# Fitting a Helical Minibinder to an HPr Domain

A binding site that mixes exposed hydrocarbon with polar groups poses a double problem: a binder must cover the nonpolar surface without stranding nearby hydroxyls and charges away from water. The target here, an HPr domain-containing protein from Bacillales, presented such a site, with leucine, valine and methionine side chains lying among serines and lysines. All structures and binding outcomes below were predicted by computation, and none was measured in an experiment.

Target sequence: MQQTFTVVNTSGIHARPARKVVEAAMAFPCTVHLEKSGGGKRFSAKSLVGVLSLGAKHGDAVEVIADGEQAGEAVAAIGAILEAAHDESGV

Starting binder sequence: SAEEAEDREILTEAEVKKMVDALRDAFYYAVEMVAKNPKDEQLVREQISAMKYLYPKFTRRIRRAGDEEGLRRFQRIRRVTTRQVSAVLSQ

Folding the sequences together gives this model.
Amino acid sequence: MQQTFTVVNTSGIHARPARKVVEAAMAFPCTVHLEKSGGGKRFSAKSLVGVLSLGAKHGDAVEVIADGEQAGEAVAAIGAILEAAHDESGV
Amino acid sequence: SAEEAEDREILTEAEVKKMVDALRDAFYYAVEMVAKNPKDEQLVREQISAMKYLYPKFTRRIRRAGDEEGLRRFQRIRRVTTRQVSAVLSQ
Repeated sequence: MQQTFTVVNTSGIHARPARKVVEAAMAFPCTVHLEKSGGGKRFSAKSLVGVLSLGAKHGDAVEVIADGEQAGEAVAAIGAILEAAHDESGV
Repeated sequence: SAEEAEDREILTEAEVKKMVDALRDAFYYAVEMVAKNPKDEQLVREQISAMKYLYPKFTRRIRRAGDEEGLRRFQRIRRVTTRQVSAVLSQ
């Protein structure tokens, strides 16, 4: 199961969203990997080091790749975090 | 190229400190994941693979910045977390 999502958070994938990604991926028995569109190293979404090192910024397209049981649910859960715009700009 | 330009970016000492702090937290989190799930071979492999890939990448960036304290901190993080993973897996 594979789907591309756009990073919406204005700060990109930093420590807090990265931890959310890892926690969400750990809820599923399948493997889950992340890759920035345009190539580069593919990292496990279950590795905080890997997720932070992806270097995804606001507006980057990130491919979420899951294989195994519940792969569709895993992709949806990770995608929702990547596309979350829960910044409290208040403006 | 954009990747070569990013690898050649010169970080300030403040930026190195922030990066090393985040990497410390992420590397220790990887150790915790291995320690809590030592029999999950795929998960363990994914944590270790990310750590091994990312250490030389960030070491090069810190060296390029000329931040000797940042380099010593990051080398210590690698040494400590590598030993901790080995200790967990040698059960």

The 91-residue minibinder engaged the target through two helices. On binder helix 1, A26, F27 and Y29 covered a patch around target L48 and V49, while M33 met target M26. Binder helix 2 ran from Q42 and L43, through the hydrogen-bonding residues E46 and Q47, to Y53, L54 and F58. Each mutant was made from the best design so far, called the current lead, and compared with it.

## 1. L43V

With L43V, the predicted complex seemed far more loosely bound than the starting one. Binder L43, on helix 2, had rested against target M26 and K46, whereas the valine mutant could not be placed reliably on the target. Valine branches at its β-carbon, next to the backbone, which may have both spoiled the fit and strained the helix. Leucine was retained.

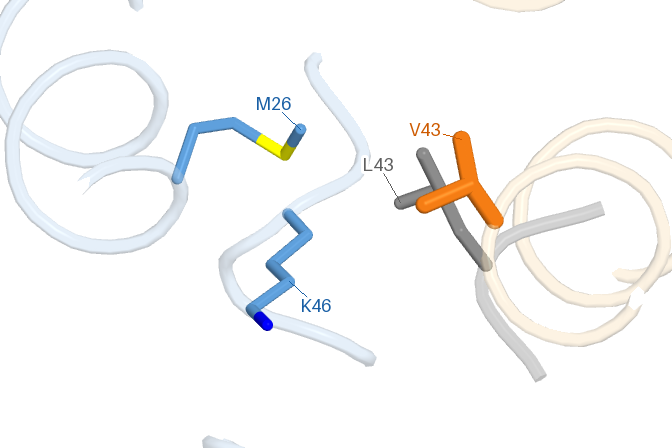
Binder mutation L43V beside target M26 and K46, with the old side chain in gray, the new one in orange and target residues in blue. The close-ups each come from a single predicted structure, whose polar contacts are dashed; the text follows the consensus of the predictions, so the two can differ.

## 2. L43I

The model suggested that L43I left affinity for the target far lower than before. No dependable binding arrangement replaced the one in which leucine met target M26 and K46. Because isoleucine is a β-branched isomer of leucine, shape was a likelier cause than size or hydrophobicity. The starting design remained the current lead.

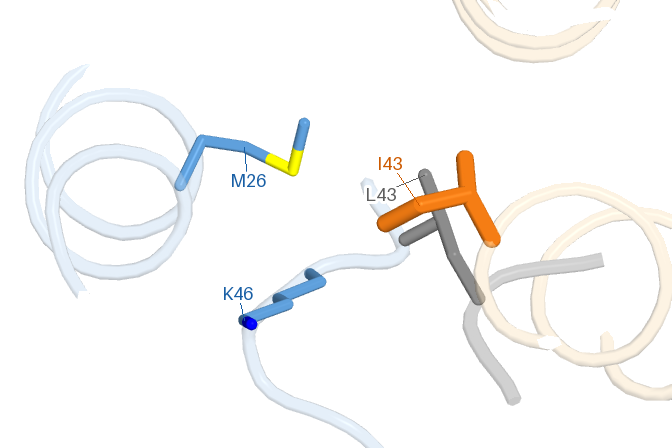
Binder mutation L43I, shown with target M26 and K46.

## 3. D67S

The modeled complex suggested that D67S, relative to the current lead, did not appreciably change binding. Neither aspartate nor serine at this binder loop position made a lasting contact with the target, so the negative charge apparently mattered little. The mutation was not kept.

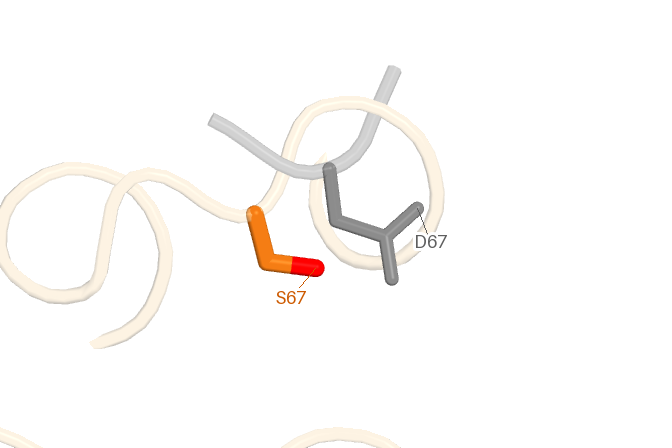
Binder mutation D67S, with no target residue near enough to be drawn.

## 4. M33W

With M33W, the computed complex appeared much more weakly bound. Binder M33, on helix 1, had lain against target M26, but the tryptophan mutant had no well-defined placement. Methionine is slender and flexible, and a broad, rigid indole was probably too bulky for the same space. Methionine stayed.

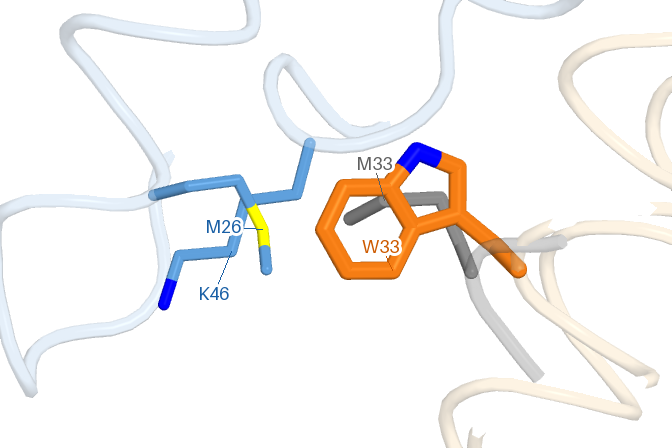
Binder mutation M33W near target M26 and K46.

## 5. Y53E

According to the model, Y53E left affinity about where it was. The tyrosine on binder helix 2 had leaned on target K41 and F43. Glutamate instead formed a salt bridge with target K41, and binder K57 gained a hydrogen bond to the backbone of target S53. The new polar interactions may have roughly repaid the lost aromatic packing. The current lead kept its tyrosine.

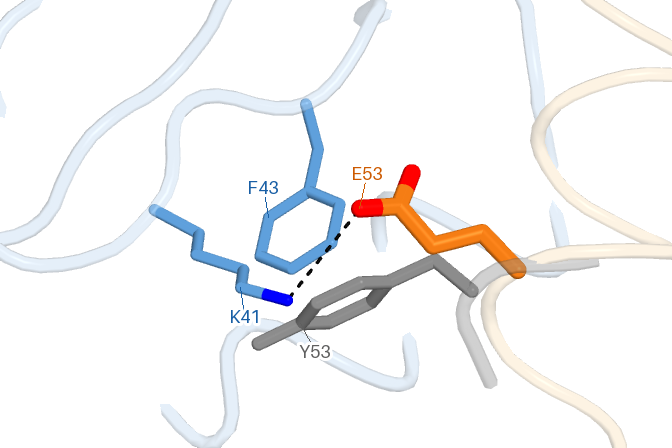
Binder mutation Y53E with target K41 and F43.

## 6. A22E

The modeled complex indicated that A22E tightened binding relative to the current lead. Alanine at this position on binder helix 1 had only grazed target L52, while glutamate also brushed target H14 and A15. A longer, flexible, polar side chain may have suited this edge of the site, where its charge could stay hydrated, although such light contacts did not fully explain the gain. The A22E mutant became the current lead.

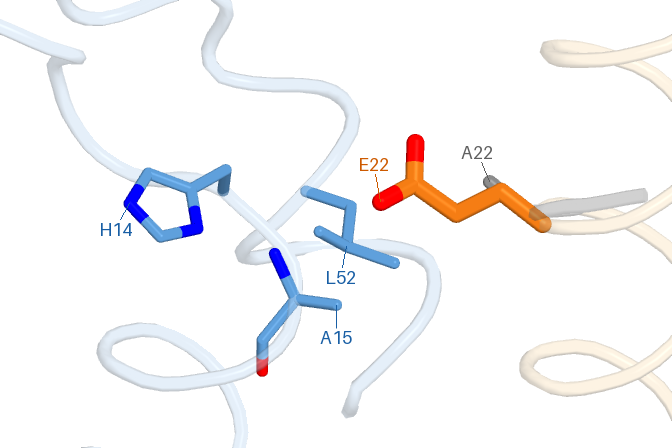
Binder mutation A22E alongside target H14, A15 and L52.

## 7. E6D

With E6D, the predicted complex seemed about as tightly bound as before. Binder E6, in a loop near the N-terminus, had made a glancing contact with target G55, and the shorter aspartate kept no consistent contact. That touch was presumably worth little, and the mutation was set aside.

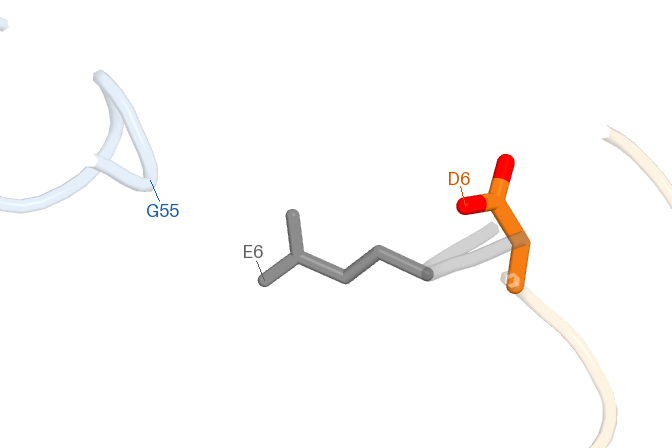
Binder mutation E6D and target G55.

## 8. E46N

The model put the affinity of E46N far below that of the current lead. Binder E46, on helix 2, had both packed against target S44 and hydrogen-bonded to it. With asparagine, no trustworthy arrangement of the complex emerged. Asparagine can form hydrogen bonds, but it is shorter than glutamate and uncharged, and this mutant alone could not separate those effects. Glutamate was retained.

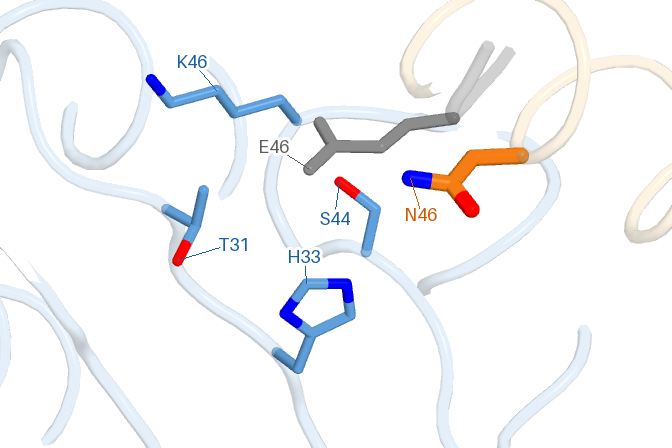
Binder mutation E46N with target T31, H33, S44 and K46.

## 9. F58Y

In the modeled complex, F58Y greatly tightened binding to the target. Phenylalanine on binder helix 2 had rested on target S53, and tyrosine preserved that packing while adding a hydrogen bond to the same serine. A polar group probably suited this neighbor better than a purely hydrocarbon ring did. The mutation was carried forward, making A22E/F58Y the current lead.

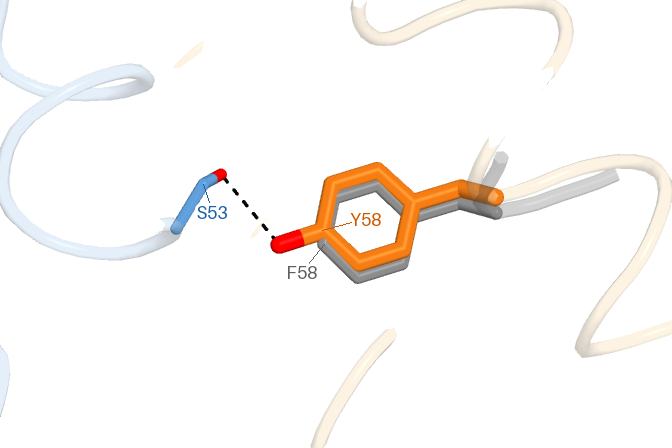
Binder mutation F58Y beside target S53.

## 10. E22Y

With E22Y, the predicted complex seemed far more loosely bound. Binder E22 had lightly touched target H14, A15 and L52, whereas tyrosine settled against target A15. Elsewhere, binder E46 gained a hydrogen bond to target H33, and binder A50 met target V49.

These added contacts did not explain the loss. Perhaps a rigid, uncharged ring fitted this edge poorly, but in any case a fuller set of contacts was no guarantee of better predicted binding. Glutamate stayed.

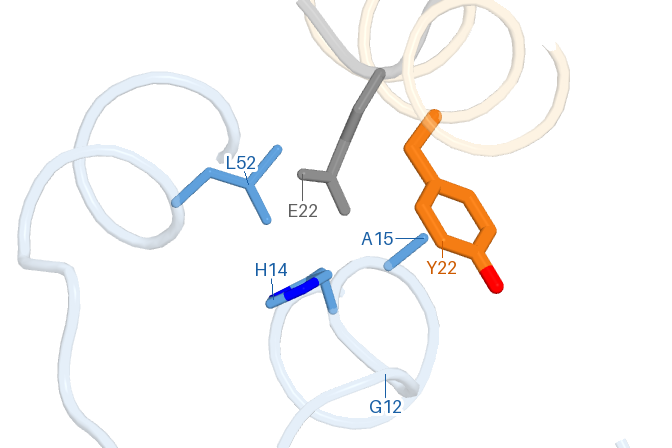
Binder mutation E22Y near target G12, H14, A15 and L52.

## 11. M33L

The model suggested that M33L left affinity essentially unchanged. Leucine lay against target M26, as the binder's methionine had. Read beside M33W, this implied that the position accepted a medium-sized aliphatic side chain and had no particular need for sulfur. The current lead was unchanged.

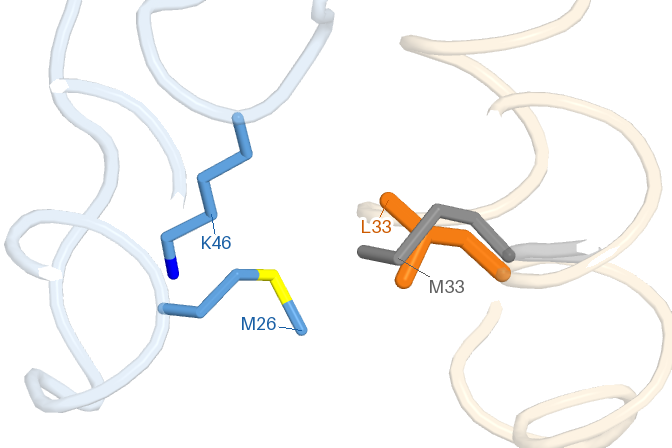
Binder mutation M33L with target M26 and K46.

## 12. E46D

The modeled complex suggested that E46D greatly loosened binding relative to the current lead. Aspartate kept both the hydrogen bond and the packing with target S44, yet binder Q42 lost its contact with target T31, and binder Y58 no longer rested on target S53.

Reaching the serine with a shorter side chain may have shifted helix 2 at the expense of contacts on either side. Since aspartate and asparagine both fared badly, the length of glutamate seemed important and charge alone insufficient. The mutation was rejected.

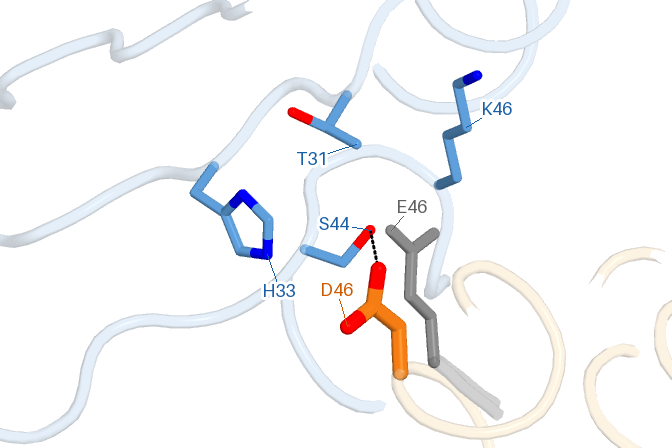
Binder mutation E46D among target T31, H33, S44 and K46.

## 13. L43F

With L43F, the computed complex appeared about as tightly bound as the current lead. Phenylalanine maintained leucine's packing with target M26 and K46 while the surrounding interface adjusted. Binder E46 gained a hydrogen bond to target H33, and binder A50 and M51 met target V49. In exchange, binder A26, Q42 and L54 lost their packing with target V49, T31 and F43, respectively.

The gains and losses apparently balanced. Phenylalanine, like leucine, branches only beyond the β-carbon, which supported the inference that early branching had handicapped valine and isoleucine. Leucine was kept.

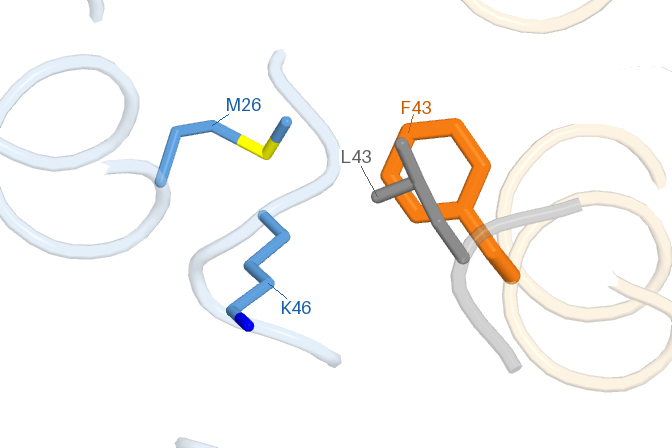
Binder mutation L43F next to target M26 and K46.

## 14. E6Q

The model indicated that E6Q left affinity much as it was. Glutamine removed the charge at this binder loop position and gave up the faint contact with target G55. Together with E6D, it suggested that neither the exact length nor the charge mattered much here. The mutation was not adopted.

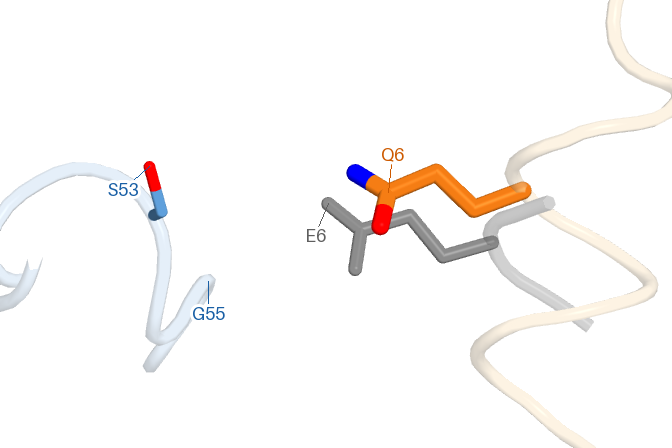
Binder mutation E6Q with target S53 and G55.

## 15. L54A

In the modeled complex, L54A tightened binding compared with the current lead. Leucine on binder helix 2 had pressed against target F43, V49 and S53, whereas alanine only skimmed the latter two. Its neighbors took up new contacts, binder A50 with target V49 and binder Y53 with target S53. Binder Y58 also moved its hydrogen bond from target S53 to the backbone of target L52.

The leucine may have acted as a spacer, so that trimming it let the helix seat more favorably. The mutation was carried forward, and A22E/L54A/F58Y became the current lead.

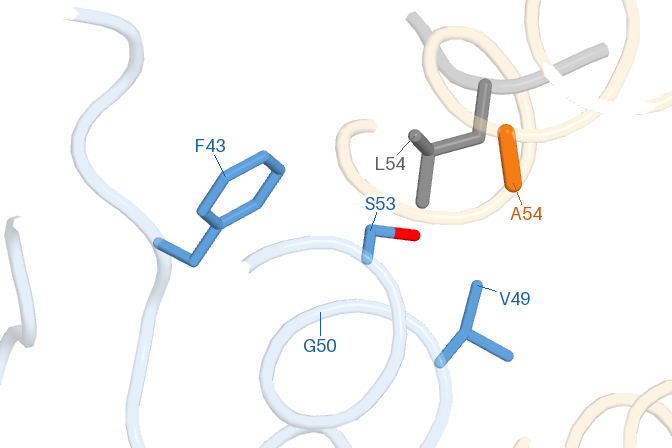
Binder mutation L54A with target F43, V49, G50 and S53.

## 16. Y58N

With Y58N, the predicted complex seemed about as tightly bound as before. Binder Y58 had rested on target S53 and hydrogen-bonded to the backbone of target L52. Asparagine made no persistent contact, although binder Y29 gained packing against target R19.

The contacts did not readily explain this tolerance, given the large effect of F58Y. Either polar residue may have been preferable to phenylalanine, or L54A may have reduced the binder's reliance on this position. Tyrosine was retained.

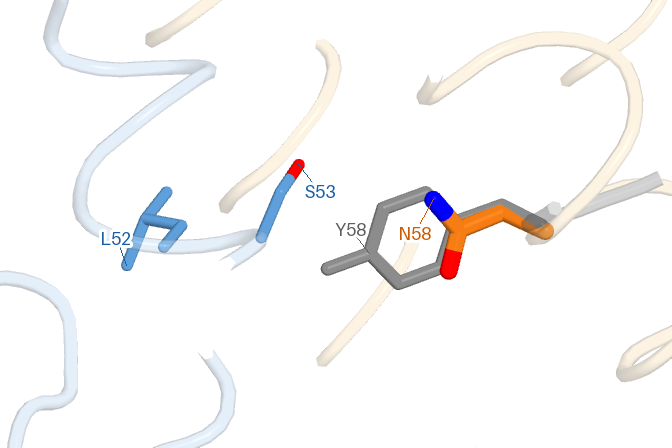
Binder mutation Y58N near target L52 and S53.

## 17. R24K

The model suggested that R24K left affinity about where it had been. Although this position lay on binder helix 1, neither arginine nor lysine engaged the target consistently, and the exchange preserved the positive charge. The current lead stood.

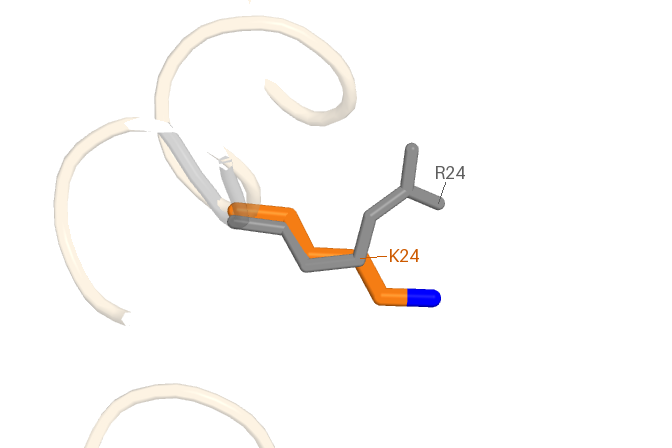
Binder mutation R24K, with no target residue close enough to appear.

## The best design and what the target favored

The best design was A22E/L54A/F58Y. It was predicted to bind far better than the starting design, and its interface was modeled with confidence.

Final binder sequence: SAEEAEDREILTEAEVKKMVDELRDAFYYAVEMVAKNPKDEQLVREQISAMKYAYPKYTRRIRRAGDEEGLRRFQRIRRVTTRQVSAVLSQ

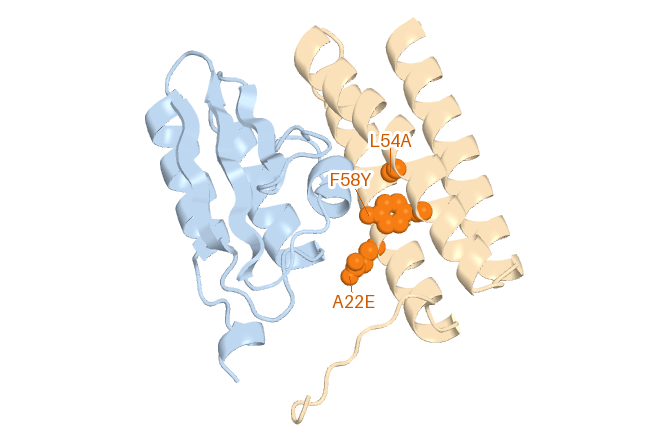
The whole final complex, with the target in pale blue, the binder in pale orange and the side chains that differ from the start as orange spheres.

The predictions favored a binder that covered the target's nonpolar surface with carefully sized side chains. Against target M26, binder position 33 accepted methionine or leucine, and position 43 accepted leucine or phenylalanine. Binder A26, F27, Y29 and A50 together covered target V22, L48 and V49, although their preferences were not tested. At binder position 54, alanine was favored over leucine, apparently because it let neighboring residues engage.

Among the polar contacts, the predictions favored a full-length glutamate at binder position 46 to reach target S44. It was flanked by the untested binder Q42, against target T31, and binder Q47, hydrogen-bonded to the backbone of target K46. Glutamate was also the best residue tried at binder position 22, beside target A15. Near target L52 and S53, binder position 58 favored tyrosine over phenylalanine, with asparagine doing about as well once alanine occupied position 54. Binder position 53 could meet target K41 with either tyrosine or glutamate, and positions 6, 24 and 67 were indifferent to the changes tried.

The binder changes that the predictions argued against were β-branched residues at position 43, tryptophan at 33, tyrosine at 22 and shortened side chains at 46.